The target is a DUF6894 domain-containing protein from Methylobacterium.

Target sequence: MPVERYRFHCTDGEHAVIDRTGRWVRNPELIWSHAERVAREVMDSCGSQLDWSEWIVDIHDSKGRRAGMLNFTDVRDERQAA

Starting minibinder sequence: MKDFEIVKLEKNKGFYVYRDNIELIYIRSLRKLSKEELEEVEEYAKKLIEKAEKLAKKKGKKLIVLYHVSKEEGYFFLLIEIED

This is the structural model for those sequences.
Amino acid sequence: MPVERYRFHCTDGEHAVIDRTGRWVRNPELIWSHAERVAREVMDSCGSQLDWSEWIVDIHDSKGRRAGMLNFTDVRDERQAA
Amino acid sequence: MKDFEIVKLEKNKGFYVYRDNIELIYIRSLRKLSKEELEEVEEYAKKLIEKAEKLAKKKGKKLIVLYHVSKEEGYFFLLIEIED
């Protein structure tokens, strides 16, 4: 059973990708792997050549409280890591 | 099917605002807000929520509202979404 719905908004302070769907997360430690996936998907979908250096994943819990932050610059490509 | 859209945030008195009509509204503080700034954005948020409730009811659509204020941190967040 899902425990809590987290939202993974992305922003550089001037622009945002608003997470309208969210992800149900049972183990809170998994929010970090979800955030990494969201960052990769955003960069791939919106243009991997763009300057993402100021972007973060702004993670919110089900009540809109801040649950964490992940810099896009800290995200690794899983295909290369395999 | 593109699930991601980059939107431009409008800076307004210490908080960032995105607004696609009343159907998608995203507001967050960009720095610690003063007591006066929090009162102002909360009053603005109440008006937006009321309008969204009326619109969602009129259209028979689902309304999502996430609203968080921390007076200690001077933090504000609002997400309004009207879904099919």
């Amino acid at each position: 059973m899902p425990v809590e719905r987290y939202r993974f908004h992305c922003t550089d302070g001037e622009h945002a990708v608003i997470d309208r769907t969210g992800r149900w997360v049972r183990n809170p430690e998994l929010i970090w792997s979800h955030a990494e996936r969201v960052a990769r998907e955003v960069m791939d979908s919106c243009g991997s050549q763009l300057d993402w250096s100021e972007w973060i994943v702004d993670i919110h819990d089900s009540k809109g409280r801040r649950a964490g932050m992940l810099n896009f610059t800290d995200v690794r490509d899983e295909r290369q890591a395999a | 099917m593109k699930d991601f859209e980059i939107v431009k945030l409008e800076k307004n008195k210490g908080f960032y605002v995105y607004r696609d009509n009343i159907e998608l509204i995203y507001i967050r503080s960009l720095r610690k807000l003063s007591k006066e700034e929090l009162e102002e954005v909360e009053e603005y948020a109440k008006k937006l929520i009321e309008k969204a409730e009326k619109l969602a009811k009129k259209k028979g659509k689902k309304l999502i509202v996430l609203y968080h204020v921390s007076k200690e941190e001077g933090y504000f967040f609002l997400l309004i979404e009207i879904e099919d």

All structures and binding changes described here were predicted by a computational model, not observed in experiments.

The first mutant carried L66E, in the binder's fourth strand, where leucine had rested against target R7. The predicted effect was neutral, and the starting design remained the parent, the best so far. Glutamate formed a salt bridge with R7 and reached target S62, but the cost of stripping water from the charges may have offset the pairing.

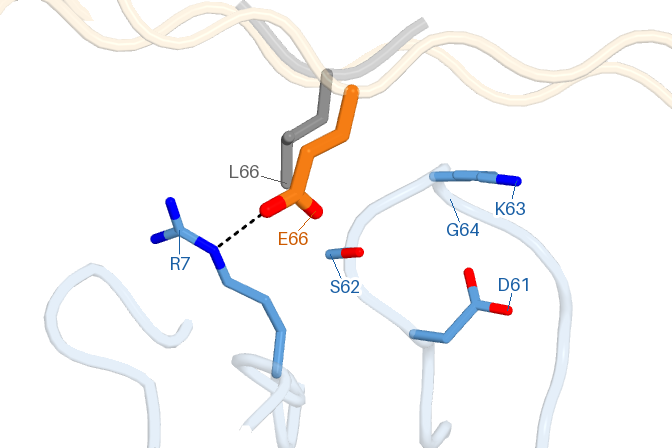
L66E beside target R7, S62 and K63, with the old side chain in gray, the new one in orange and target residues in blue. Only one of the repeated predictions is pictured each time, with dashes for its possible hydrogen bonds; a bond that most other predictions lack is treated as absent in the text.

F77Y added a hydroxyl to a fifth-strand ring that lay against target H60 and G64. The predicted effect was positive, making this mutant the parent. Tyrosine kept those contacts and hydrogen-bonded to target H9, while binder Y26 gained a hydrogen bond to target D58. The hydroxyl probably supplied a polar partner without sacrificing the ring's fit.

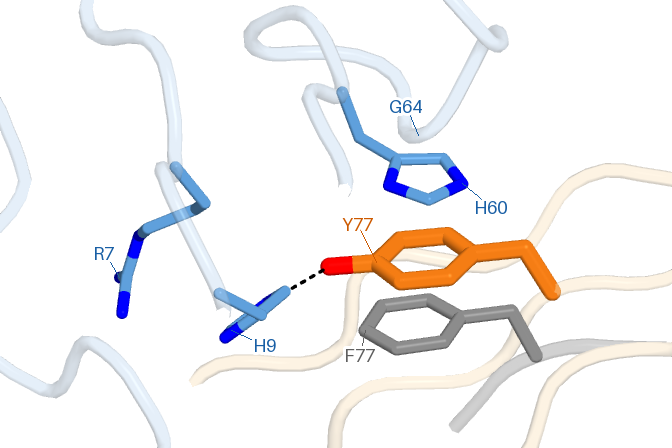
F77Y with target H9, H60 and G64.

F4M altered a binder loop residue nestled against target V17, E41, V42 and S45. With a negligible predicted effect, it was not kept. Methionine lost V17 but held the others, suggesting that a flexible nonpolar chain could serve this largely helical patch about as well as a ring.

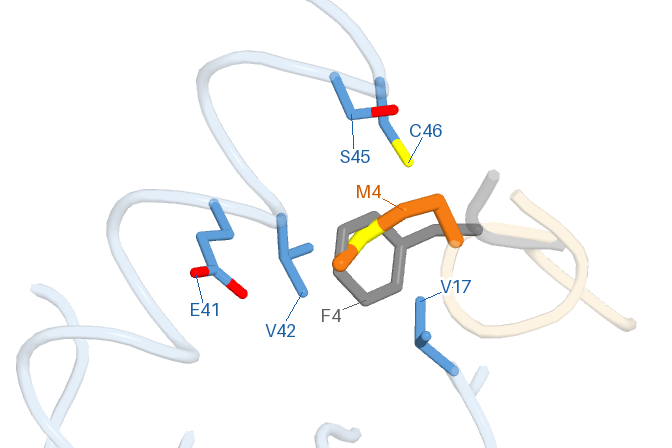
F4M with target V17, E41, V42 and S45.

The next mutant combined L79F and E81M in the fifth strand. In the parent, L79 touched target R7 and H9, and E81 formed salt bridges with target R7 and R20. Together they had a positive predicted effect, and both were carried forward. F79 met the same residues as leucine, and M81 lay along R20 without the salt bridges. Broader nonpolar contact may have outweighed the lost charge pairs, though neither replacement could be credited alone.

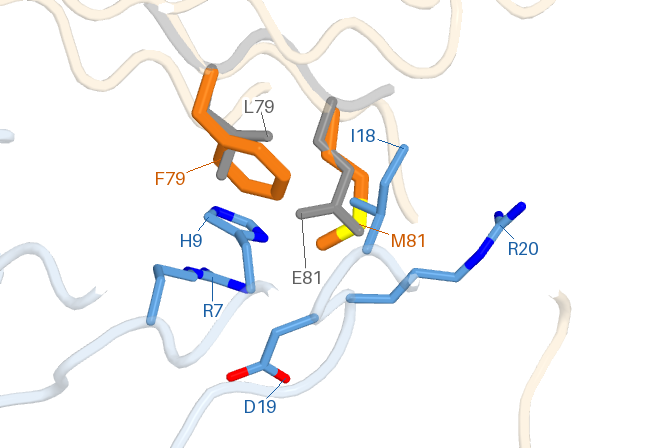
L79F and E81M near target R7, H9 and R20.

R28H replaced a third-strand arginine that paired with target D58 but also sat near the like charge of target R66. The predicted effect was positive, and H28 joined the parent. Histidine hydrogen-bonded to target T11 and touched G13; elsewhere, binder F79 reached target I18. A compact, mostly uncharged side chain plausibly relieved the repulsion while finding a new partner.

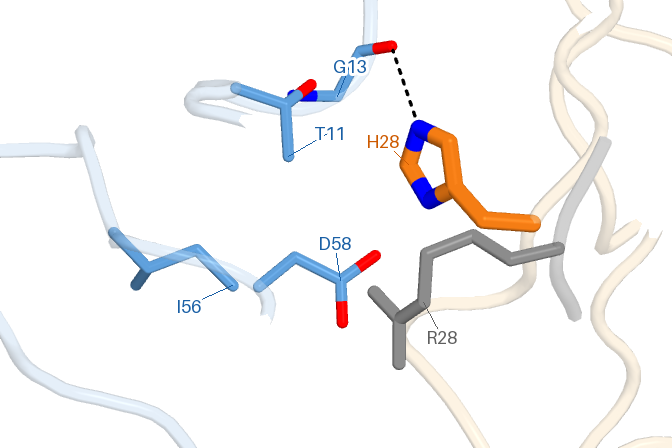
R28H among target T11, G13 and D58.

L24Y and F79L were tested together. Binder L24, in the third strand, contacted target I18 and R20, while F79 spanned target R7, H9 and I18. The pair was rejected for a strongly negative predicted effect. Y24 retained leucine's partners, but L79 reached only R7, and binder Y26 lost its hydrogen bond to target D58. Reduced coverage at 79 was a plausible cause, although the bulkier Y24 could also have contributed.

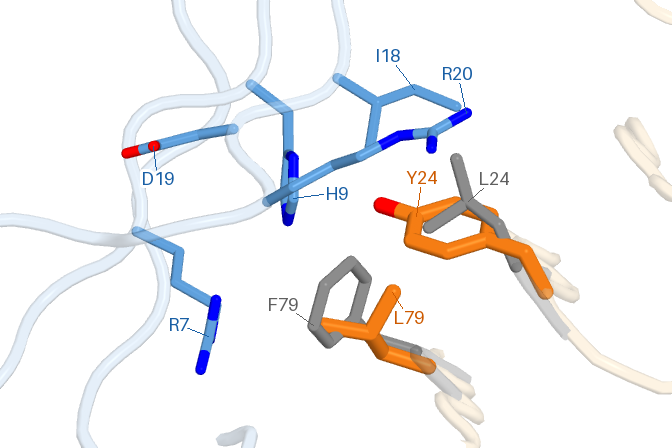
F79L and L24Y with target R7, H9, I18 and R20.

Another mutant paired Y16F with M81E. The binder's second-strand Y16 lay over target G13 and E14, and M81 against target R20. Here the predicted effect was negative, so the parent stood. Both new residues kept the same neighbours, and E81 did not regain its earlier salt bridges. The contacts did not reveal which replacement was responsible.

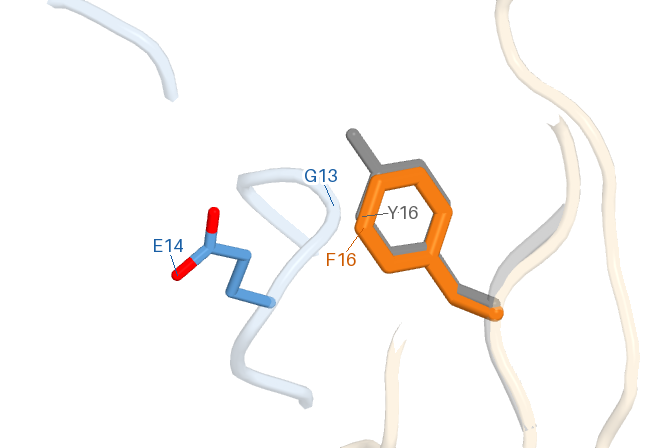
Y16F beside target G13 and E14.

Y26Q and H68E changed the third and fourth strands. Binder Y26 had covered target H9, A16 and I18 and hydrogen-bonded to D58, while binder H68 met target G64 and R65. A large negative effect was predicted, and both were discarded. The model could not place this mutant reliably on the target, leaving its contacts unknown. Losing the ring at 26 may have mattered, but the new charge at 68 could not be excluded.

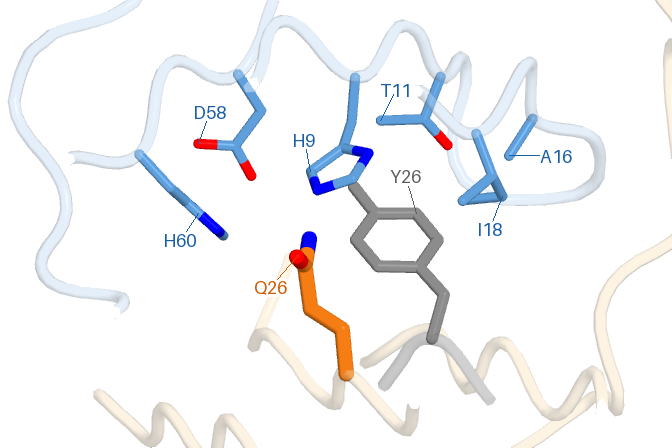
Y26Q with target H9, A16, I18 and D58.

D3K reversed the charge of a binder loop residue that had no persistent contact with the target. Its predicted effect was negative, and aspartate stayed. Lysine found no lasting partner either, yet binder H28 lost its hold on target T11, and binder Y16 on target E14. Local contacts did not explain these distant changes.

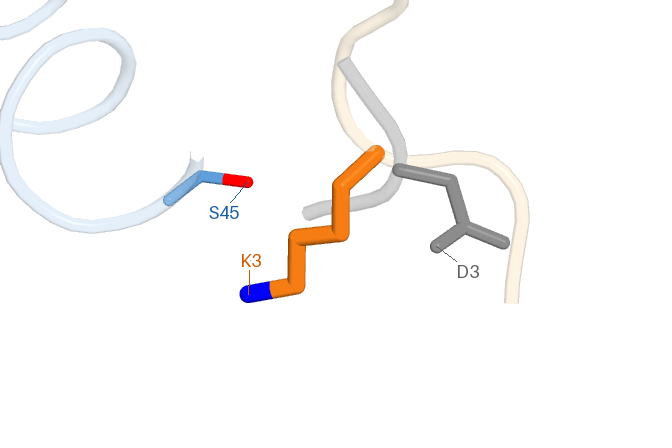
D3K near target S45.

Next door, K2S shortened a residue whose backbone hydrogen-bonded to target S45. The predicted effect was essentially nil, and the parent was retained. Serine made no consistent contact, so that peripheral hydrogen bond probably contributed little.

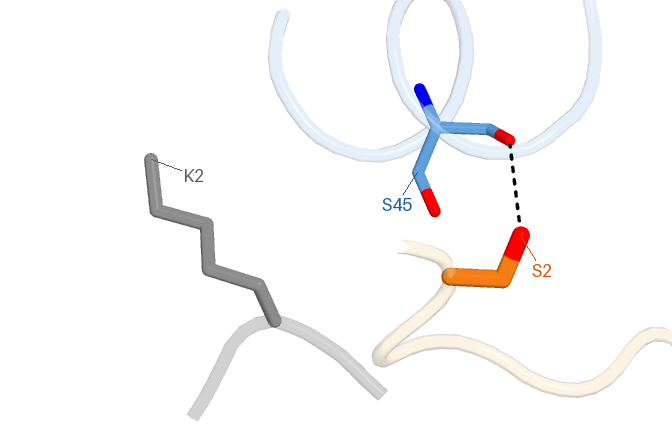
K2S near target S45, with the old binder laid onto the new pose.

F79N put a small amide in place of the binder ring lying across target R7, H9 and I18. The predicted effect was strongly negative, and the mutant was dropped. Asparagine only grazed R7 and H9. It was probably too short and polar to replace a ring that could lie against arginine, histidine and isoleucine at once.

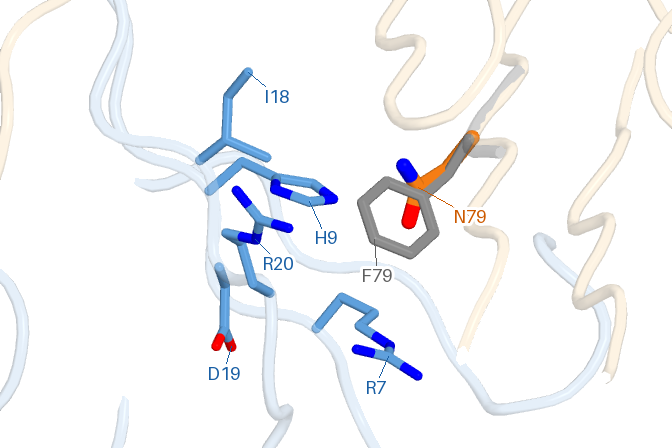
F79N with target R7, H9 and I18.

L24M exchanged one nonpolar side chain for another at the binder position facing target I18 and R20. No appreciable effect was predicted, so leucine remained. Methionine kept both partners, consistent with its similar size and character. Binder S29 gained a backbone hydrogen bond to target R66, while binder Y26 lost its bond to target D58.

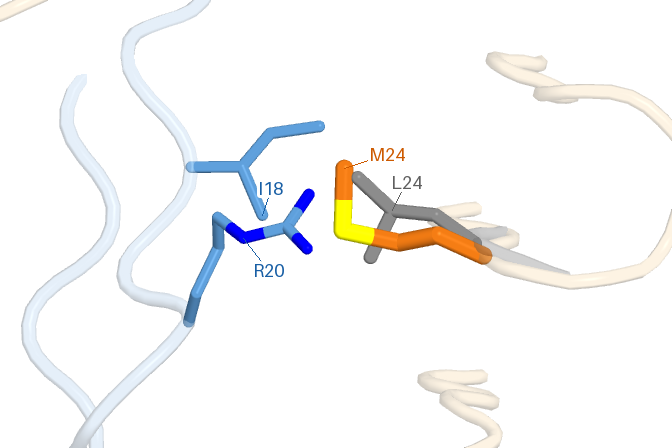
L24M beside target I18 and R20.

Y26L replaced the binder tyrosine that rested on target H9, A16 and I18 and bonded to D58. This had a large negative predicted effect, and tyrosine was kept. Leucine still touched H9 and I18 but lost A16 and the hydrogen bond, and binder H28 switched from target T11 to D58. Nonpolar character alone seemed insufficient. Because other mutants had lost the D58 bond at little cost, as with L24M, the ring's breadth probably mattered too.

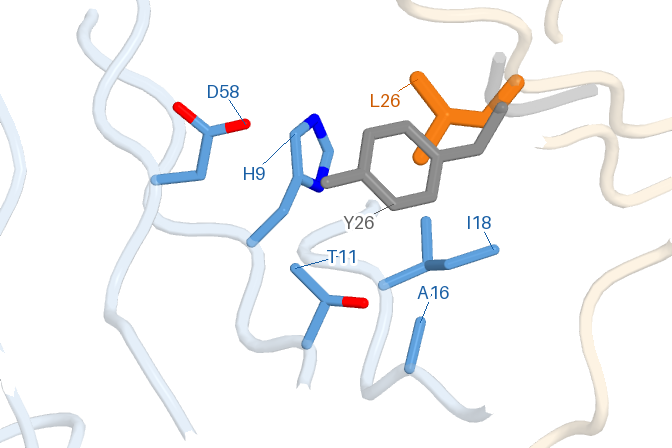
Y26L with target H9, T11, A16, I18 and D58.

Y77F removed the hydroxyl from the binder residue that bonded to target H9 and touched H60 and G64. The predicted effect of this reversal was negative, leaving Y77 in the parent. Phenylalanine retained only H60, and the hydrogen bonds from binder Y26 and H28 to the target also disappeared. Along with the earlier gain from F77Y, this suggested that the hydroxyl helped seat the neighbouring side chains as well as its own.

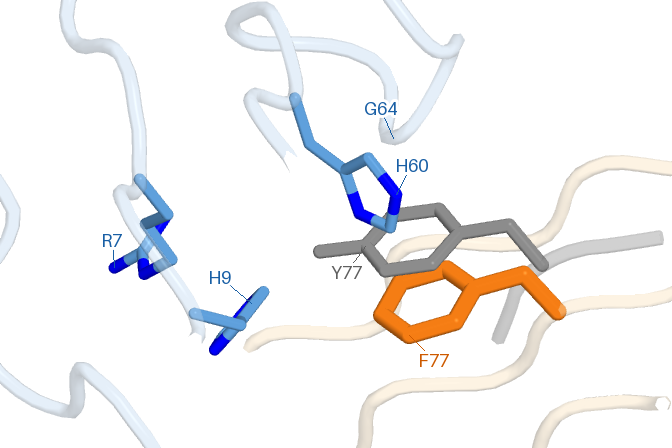
Y77F with target H9, H60 and G64.

I64L moved a branch point in a fourth-strand residue that only brushed target R7. Its predicted effect was neutral, and it was not adopted. Leucine made equally little contact, so the position probably lay too far out for this difference in shape to matter.

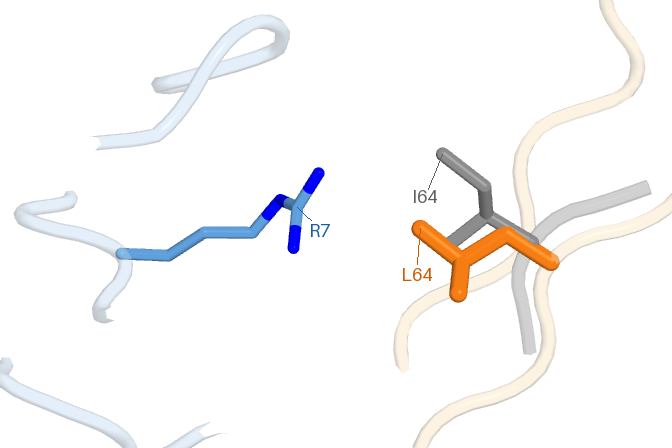
I64L near target R7.

F79I substituted a branched aliphatic side chain for the binder ring covering target R7, H9 and I18. The prediction showed a strongly negative effect, and phenylalanine stayed. Isoleucine scarcely reached H9 and I18, while binder Y26 and H28 lost their hydrogen bonds to the target. Since both polar and nonpolar smaller residues had fared poorly here, the site appeared to favor a large, flat surface.

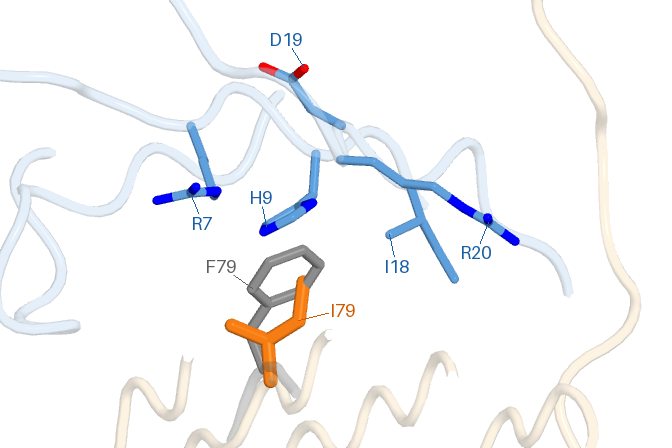
F79I with target R7, H9 and I18.

Y75L replaced a fifth-strand tyrosine that hydrogen-bonded to target D58 and H60 and lay against H60 and R66. The predicted effect amounted to no change, and the parent was kept. Leucine gave up the hydrogen bonds and only skimmed R66. The contacts did not explain this tolerance, though water may have satisfied the same target groups about equally well.

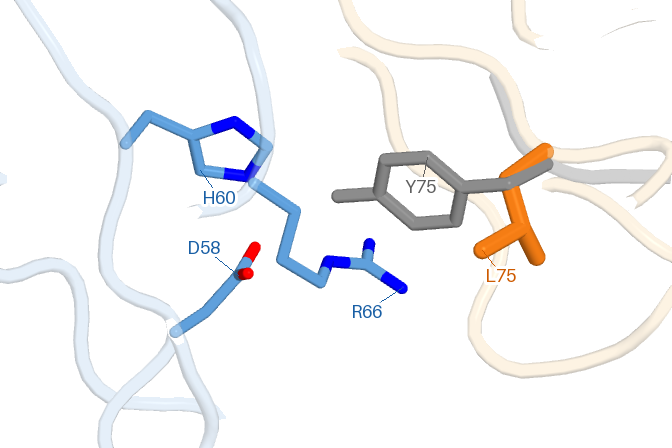
Y75L with target D58, H60 and R66.

The best design overall carried R28H, F77Y, L79F and E81M. It had a confidently modelled interface and was predicted to bind far better than the starting design.

Final sequence: MKDFEIVKLEKNKGFYVYRDNIELIYIHSLRKLSKEELEEVEEYAKKLIEKAEKLAKKKGKKLIVLYHVSKEEGYFYLFIMIED

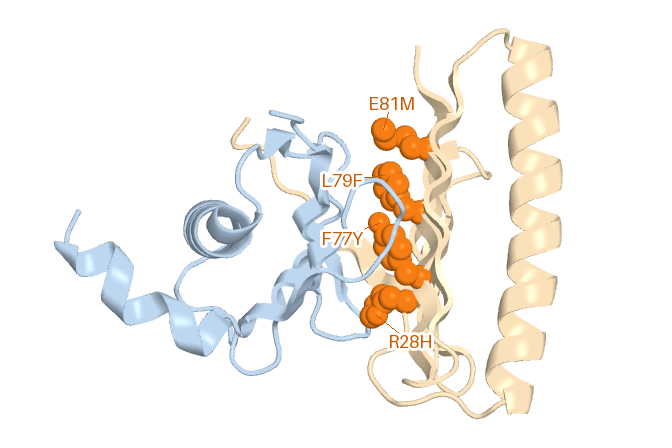
The final complex, with the target in pale blue, the binder in pale orange and side chains that differ from the start as orange spheres.

The predictions favored a binder that laid aromatic side chains over the target's strands around H9 and I18. Binder position 79 preferred phenylalanine across target R7, H9 and I18; position 26, tyrosine reaching toward target D58; and position 77, tyrosine bonding to target H9. At binder position 28, histidine facing target T11 was favored over arginine near target R66. Methionine at 81, against target R20, had support only from paired replacements.

Binder V7 and L9 made backbone hydrogen bonds to target A16 and E14, and binder I6 met target H15, C46 and W55, although these positions were never varied. Binder positions 4 and 24 accepted methionine, and 2, 64, 66 and 75 tolerated the replacements tried. The predictions argued against smaller side chains at 26 or 79, removal of the hydroxyl at 77 and lysine at 3, and an added salt bridge did not by itself improve predicted binding.